Editing an antibody against an HPt domain

The target is an HPt domain-containing protein from a Rhodospirillaceae bacterium.

Target sequence: MASEPGPAIDLDHLGIYTQGNRDLELELLTMFLPNAQGYVDAMAEQAEVVHDSEAWWMSAHSLKGVSLGVGAGQLAELAEAAELLRDGAAHRRQEQIAALRSALERVRRFVAELG

Starting antibody Fv, with each chain numbered sequentially and its residues prefixed H: (heavy) or L: (light), unlike the target's: VH: QVQLVQSGAEVKKPGSSVKVSCKASGGSKIYNRISWVRQAPGQGLEWMGWIIINVEAANYAQKFQGRVIITADESSNTAYMELNSLKSEDTAVYYCAKHYSYWFDSDSDSDSGRFLIWGQGTMVTVSS VL: DIVLTQTPLSLPVSLGDQASISCRSSQSIDEFFGFNYLHWYLQKPGQSPKLLIYKASNRASGVPDRFSGSGSGTDFTLKISRVEAEDLGVYFCSQLSLSSPVTFGAGTKLELK

The two are predicted to dock like this:
Amino acid sequence: MASEPGPAIDLDHLGIYTQGNRDLELELLTMFLPNAQGYVDAMAEQAEVVHDSEAWWMSAHSLKGVSLGVGAGQLAELAEAAELLRDGAAHRRQEQIAALRSALERVRRFVAELG
Amino acid sequence: QVQLVQSGAEVKKPGSSVKVSCKASGGSKIYNRISWVRQAPGQGLEWMGWIIINVEAANYAQKFQGRVIITADESSNTAYMELNSLKSEDTAVYYCAKHYSYWFDSDSDSDSGRFLIWGQGTMVTVSS
Amino acid sequence: DIVLTQTPLSLPVSLGDQASISCRSSQSIDEFFGFNYLHWYLQKPGQSPKLLIYKASNRASGVPDRFSGSGSGTDFTLKISRVEAEDLGVYFCSQLSLSSPVTFGAGTKLELK
Repeated sequence: MASEPGPAIDLDHLGIYTQGNRDLELELLTMFLPNAQGYVDAMAEQAEVVHDSEAWWMSAHSLKGVSLGVGAGQLAELAEAAELLRDGAAHRRQEQIAALRSALERVRRFVAELG
Repeated sequence: QVQLVQSGAEVKKPGSSVKVSCKASGGSKIYNRISWVRQAPGQGLEWMGWIIINVEAANYAQKFQGRVIITADESSNTAYMELNSLKSEDTAVYYCAKHYSYWFDSDSDSDSGRFLIWGQGTMVTVSS
Repeated sequence: DIVLTQTPLSLPVSLGDQASISCRSSQSIDEFFGFNYLHWYLQKPGQSPKLLIYKASNRASGVPDRFSGSGSGTDFTLKISRVEAEDLGVYFCSQLSLSSPVTFGAGTKLELK
């Protein structure tokens, strides 16, 4: 049997802060999603502006931080990879945006199924 | 299973350079972080840097900045480490190591976390 | 950077002895915020390092139950309840995280008296 990837959100991690309160978990994740989407959308715009590497890095860094906070491990790792593309090739930035969008959709589905 | 296969042993003259390859198989294609670590005879492990293959972005240990170039070929899932201006003290076994990630590599033998899976090592001997 | 300090650096034993190896971290190992983990690797003579214990206390596949890891924060311990010949080699602690470079302890050589 092939192994499955880890969950979109590590609820044991998030549970440290929520103590298992499902309503609080949903509130935090519902606030997280539009913020995370905003950082990814900003990065997509910044990928089109060839030399705005600081704005790209700041958006990626912020996404990494909020993702770690809620236990979104895959997003956090992809955001770290995005930070490293600060001065990277434009096509690599575009590929990273696609990966980030896919991972964020996994989180969105997870949150929808949780509620 | 993630597996790493490195290129063969090399004997080099001082002042030359060496390029060691590390082919990864069995893991995720979208997040392959490979570290390079060397071990001189009888000594401990010395981290040199890492690369994320599909991003082609590298990070270097300060000691090796300017002497090491870590690159990758995404299509063959292979990382490379090139060490320039070789000296006799660069004689060592050079390892590549994959950063296993639960979220990408789906290894049922681990629950969560990140750890290293090591290649077989490449002996590089620098002698006059 | 996180510095890992192993003690002892050399551990001479007789077969059947108990053995204990310490790894101290310069900063707390924070699994929750950094996804930072303390691992133990064994390098047998002539071989590459192999994962022995992950996340401080979990045995890797195929590792005998005479090996145990414990600790949290800054202080970690690897114990071998009865040393066998196949256990000889160099033990390294290591940490991996999203927020810091990979670091290794200096190693502890487990060797016969």

All structures and binding effects described here, however plausible, are computed predictions rather than measurements.

Relative to the starting design, H:S106D makes the antibody an equivalent predicted binder. In CDR-H3, the serine packs against target S3 and E4 and makes a backbone hydrogen bond to S3, whereas the aspartate only grazes E4. These contacts near the start of the target chain seem to contribute little, and the starting design is kept.

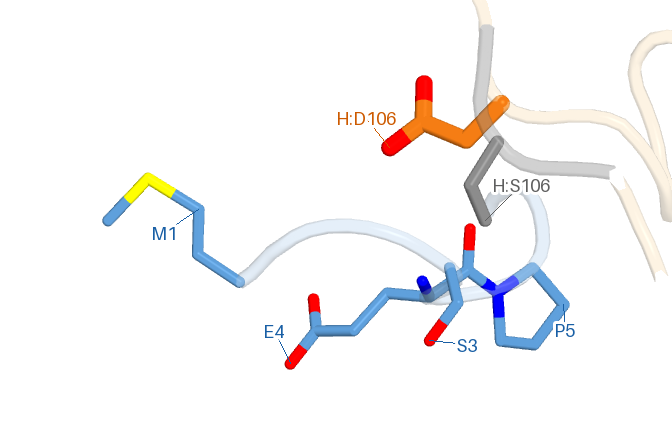
H:S106D beside target S3, E4 and P5, with the old side chain gray, the new one orange and target residues blue. In every panel, a dashed line is a polar contact in that particular model; the description keeps to bonds found in a majority of the models.

Once H:R33Y + H:V55E is made, the predicted interaction is severely undermined. The model no longer places the antibody with confidence. The tyrosine cannot replace the salt bridge from H:R33, in CDR-H1, to target E80, and the glutamate puts a charge where H:V55, in CDR-H2, lay against hydrophobic L85. Either could be responsible, and both are discarded.

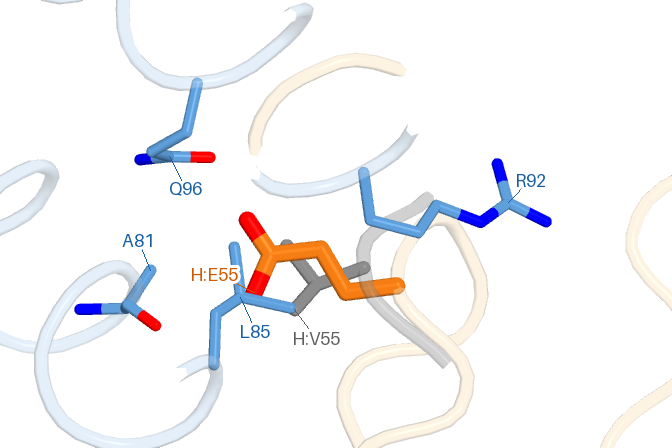
H:V55E with target A81, L85, R92 and Q96.

With H:S106Q + L:F35S in place, predicted binding is about the same as for the starting design. The glutamine merely brushes E4, P5 and G6. In CDR-L1, L:S35 gives up the phenylalanine's packing on L68, while nearby L:F32 loses its hydrogen bond to H13 and its contact with I16. New packing by L:F33 on H13 and G69 may compensate. Neither edit is retained.

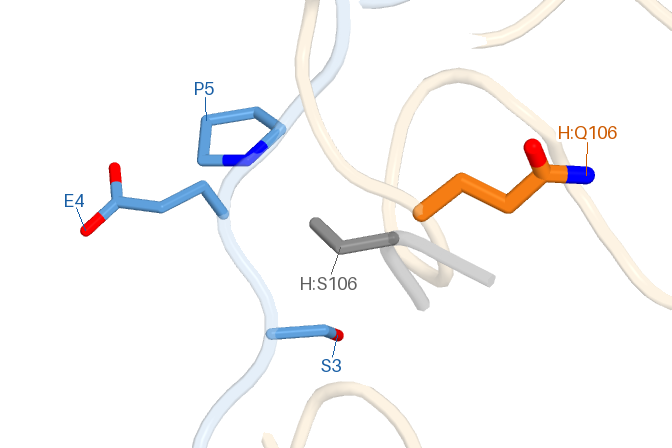
H:S106Q with target S3, E4 and P5.

With H:S112P + L:F32G, the modelled complex seems more tightly bound. Neither serine nor proline at H:112 makes steady contact with the target. L:G32 loses the ring that lay on H13 and I16 but keeps the backbone hydrogen bond to H13, and L:F35 gains packing on G73. Proline may stiffen CDR-H3, or glycine may let CDR-L1 settle, but their effects cannot be separated. This variant becomes the best design so far.

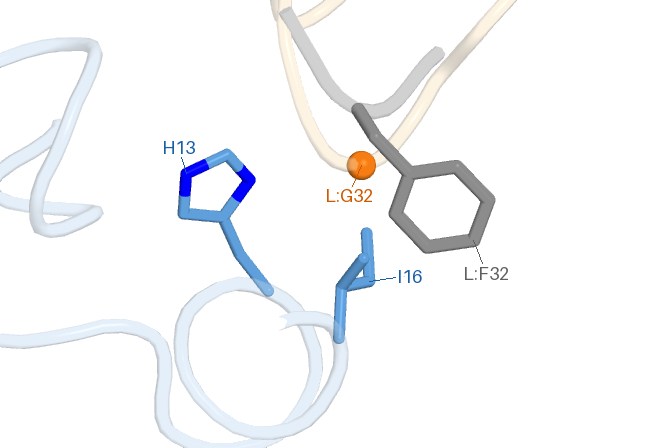
L:F32G with target H13 and I16.

Relative to the best design so far, H:R33K makes the antibody a better predicted binder. Lysine preserves the salt bridge to E80 and also packs against that residue. Meanwhile, H:Y31 gains a hydrogen bond to E80 and H:I52 packs on L84. The slimmer positive side chain probably lets its neighbors fit more closely around this helix. The edit is carried forward.

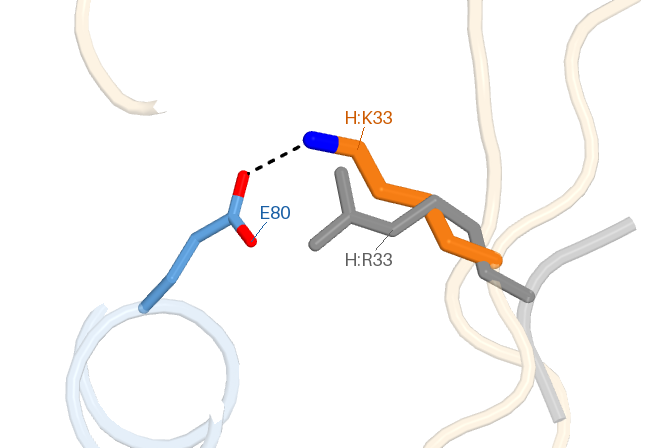
H:R33K with target E80.

Once H:V55Y + L:L98N is made, the interaction is predicted to be greatly weakened. The tyrosine keeps the valine's packing on A81 and L85 and adds a hydrogen bond to Q96, but the neighboring H:E56 loses its salt bridge to R92. In CDR-L3, the leucine spans L68, A76, E77 and E80 and makes a backbone hydrogen bond to K64, whereas the polar asparagine only packs on K64 and L68. H:K33 also stops packing on E80. Either edit could explain the loss, and both are dropped.

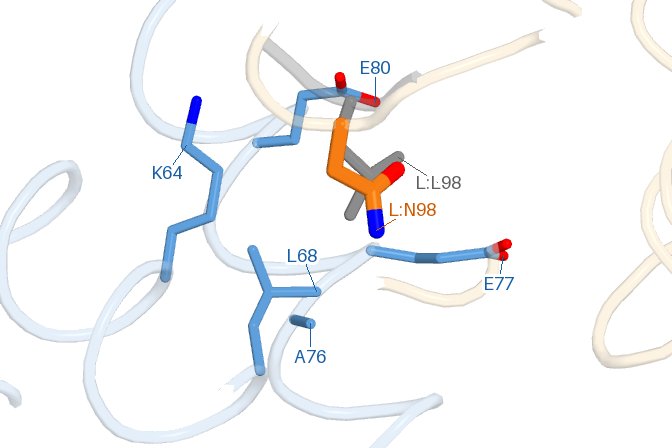
L:L98N with target K64, L68, A76, E77 and E80.

With H:I52V + L:S99F in place, predicted binding is stronger than for the best design so far. The valine, in CDR-H2, covers A81 and L84 as isoleucine did. In CDR-L3, a serine that scarcely reached K64 becomes a ring lying across H61, K64 and L68. H:Y31 gains packing on A81 and L:F33 a backbone hydrogen bond to Y17, although some packing on G6, G73 and E77 is lost. Burying more of the target's surface plausibly helps, but the credit belongs to the pair, and both edits are kept.

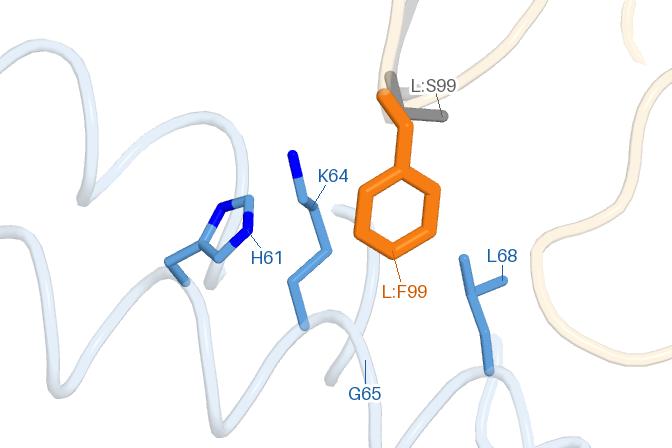
L:S99F with target H61, K64, G65 and L68.

With H:V52L, the modelled complex seems more loosely bound. Leucine still touches A81 and L84, but H:Y31 loses its contact with A81, and new packing elsewhere on E77 and L68 evidently does not compensate. Valine and isoleucine both branch close to the backbone, a shape that may suit this spot better. The valine stays.

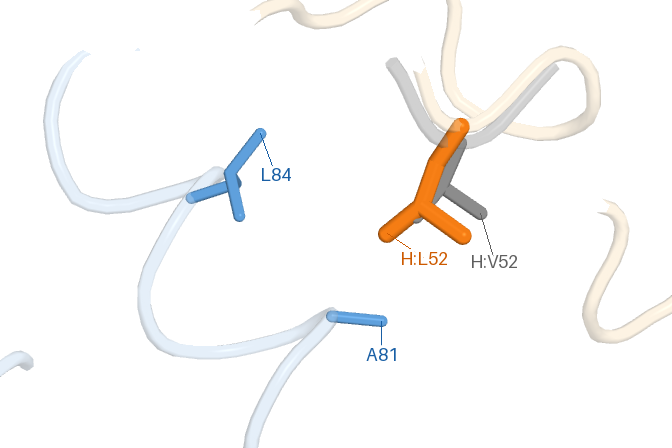
H:V52L with target A81 and L84.

Relative to the best design so far, H:S101Y makes the antibody a far poorer predicted binder. The serine, in CDR-H3, hydrogen-bonds to E77, while the tyrosine variant yields no reliable binding arrangement. Both side chains carry a hydroxyl, so the likely problem is that the ring is too bulky for the space beside E77. The edit is rejected.

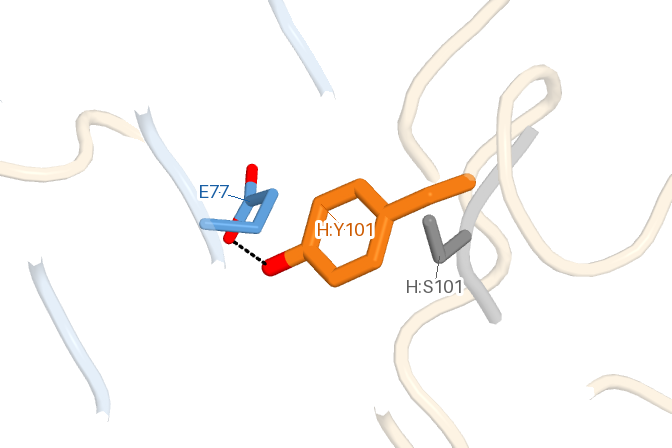
H:S101Y with target E77.

Once H:W103L is made, the predicted interaction is badly undermined. The tryptophan of CDR-H3 lies over G73 and Q74, but leucine reaches only G73. Glycine leaves a helix surface open to a broad, flat ring, which a smaller aliphatic side chain probably cannot replace. H:F104 picks up contact with E77 without rescuing the variant, so the tryptophan is retained.

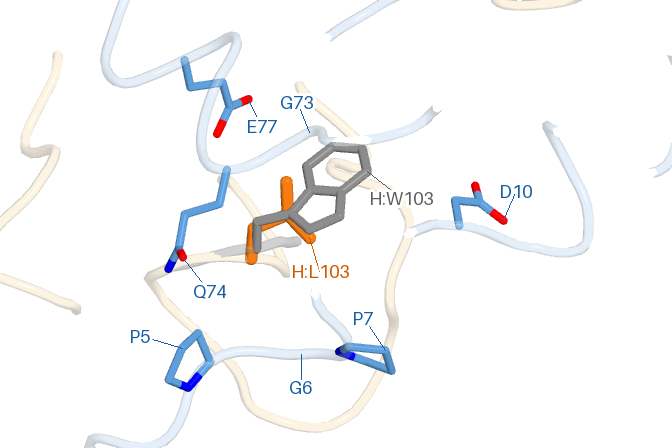
H:W103L with target G73, Q74 and their surroundings, including G6 and E77.

With H:V55I in place, predicted binding is about the same as for the best design so far. Isoleucine keeps the contact with L85 and extends to A81. However, H:V52 loses its packing on A81 and L84, and L:F33 its backbone hydrogen bond to Y17. The extra methylene seems to redistribute contacts without a net gain, and the edit is not adopted.

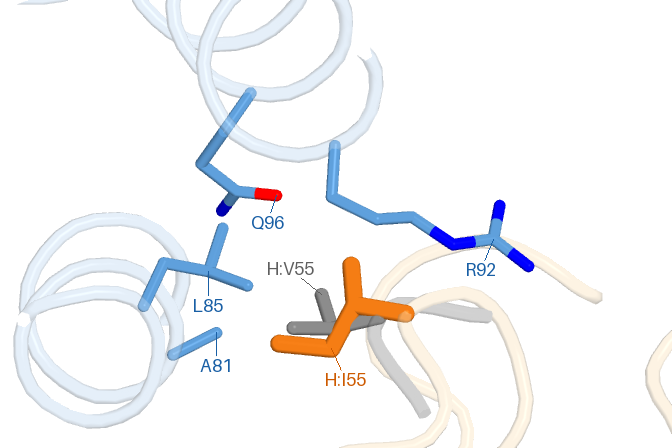
H:V55I with target A81, L85, R92 and Q96.

With L:F99L, the modelled complex seems just as tightly bound. Leucine keeps the packing on L68 but gives up H61 and K64, while H:W103 regains G6 and L:L98 regains E77. An aromatic ring thus appears unnecessary here, and hydrophobic contact with L68 may be enough. The phenylalanine remains.

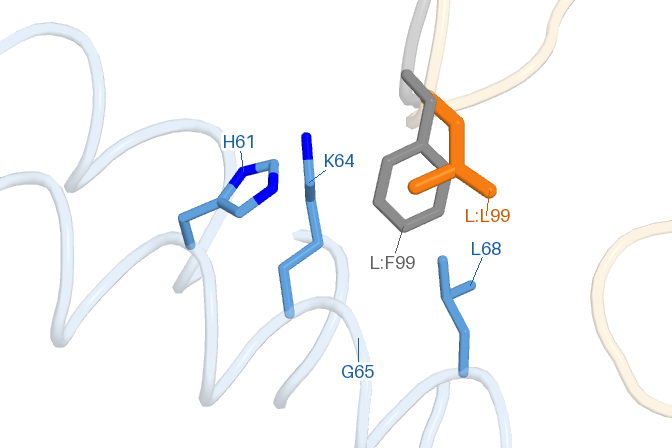
L:F99L with target H61, K64, G65 and L68.

Relative to the best design so far, L:F33H gives an equivalent predicted binder. Histidine preserves the backbone hydrogen bond to Y17 and exchanges packing on G69 for a side-chain hydrogen bond to Y17. The polar gain and the nonpolar loss appear to balance, so the best design so far is unchanged.

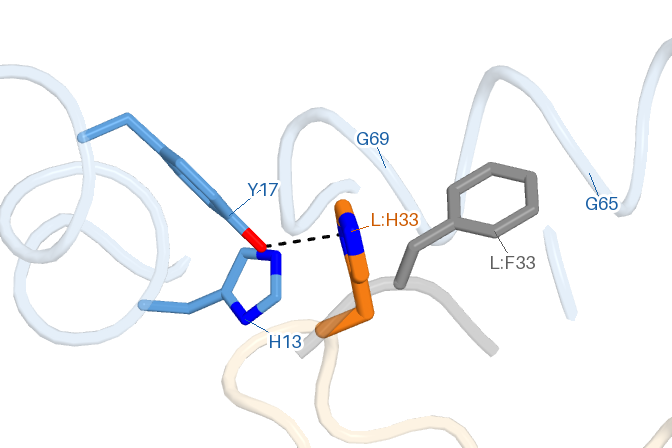
L:F33H with target H13, Y17, G65 and G69.

Once H:A58P is made, the predicted interaction is weakened. Alanine and proline alike hardly touch L84, and the only other change is that L:L98 packs on E77, so the contacts do not explain the result. Proline may constrain the CDR-H2 backbone unfavorably. The edit is set aside.

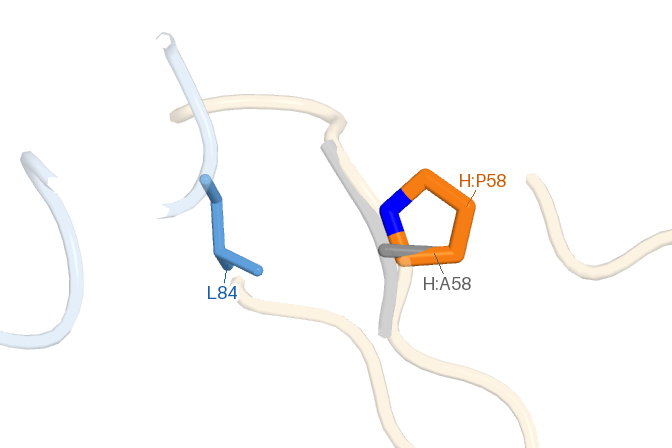
H:A58P with target L84.

With H:A57V + H:R114P in place, predicted binding is much weaker than for the best design so far. Valine packs on L84 as alanine did, but proline removes the salt bridge from H:R114 to E77 and makes no lasting target contact. Added packing by H:W103 on G6 and P7, and by L:L98 on E77, does not make up for it. The lost charge pair is a likely cause, though a distorted CDR-H3 or crowding by valine cannot be excluded. Neither edit is kept.

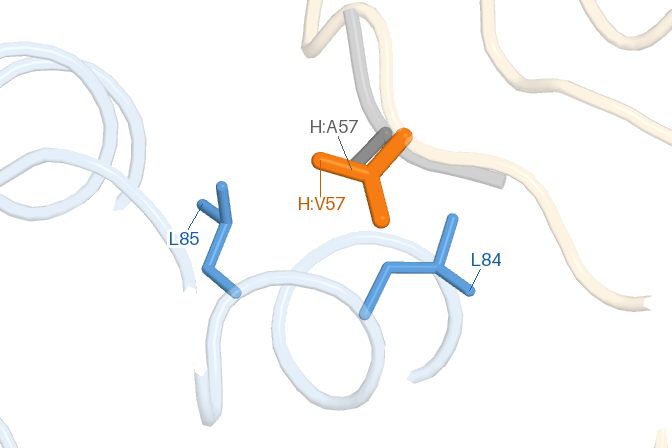
H:A57V with target L84 and L85.

The best design overall carries H:R33K + H:I52V + H:S112P + L:F32G + L:S99F. It has a confidently modelled interface and is predicted to bind far better than the starting design.

Final sequence: VH: QVQLVQSGAEVKKPGSSVKVSCKASGGSKIYNKISWVRQAPGQGLEWMGWIVINVEAANYAQKFQGRVIITADESSNTAYMELNSLKSEDTAVYYCAKHYSYWFDSDSDSDPGRFLIWGQGTMVTVSS VL: DIVLTQTPLSLPVSLGDQASISCRSSQSIDEGFGFNYLHWYLQKPGQSPKLLIYKASNRASGVPDRFSGSGSGTDFTLKISRVEAEDLGVYFCSQLSLFSPVTFGAGTKLELK

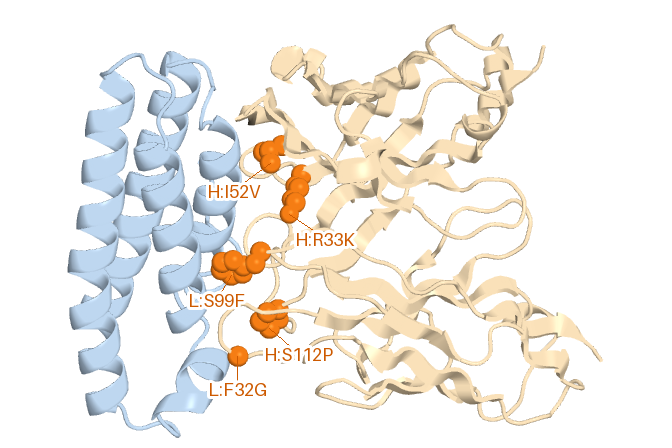
The whole final complex, with the target pale blue, the antibody pale orange and side chains that differ from the start shown as orange spheres.

For this target, the predictions favor a binder that meets the acidic pair E77 and E80 with positive and small polar side chains. Lysine is preferred to arginine at H:33, serine suits H:101, and the best design retains H:R114 opposite E77. Around this center, they favor a broad ring at H:103 over G73 and Q74, and compact hydrophobic residues at H:52 and H:55 against A81, L84 and L85. H:E56 pairs with R92 alongside them.

On the light chain, the favored design places hydrophobic side chains at L:98 and L:99 against L68, with phenylalanine or leucine serving at L:99. L:33 accepts phenylalanine or histidine, and H:106 appears similarly permissive. The predictions argue against bulk at H:101, a smaller aliphatic residue at H:103, leucine at H:52 and proline at H:58. Less certainly, because the evidence comes from paired edits, they also discourage removing the positive charges at H:33 and H:114, placing a charged or large residue at H:55, or making L:98 polar.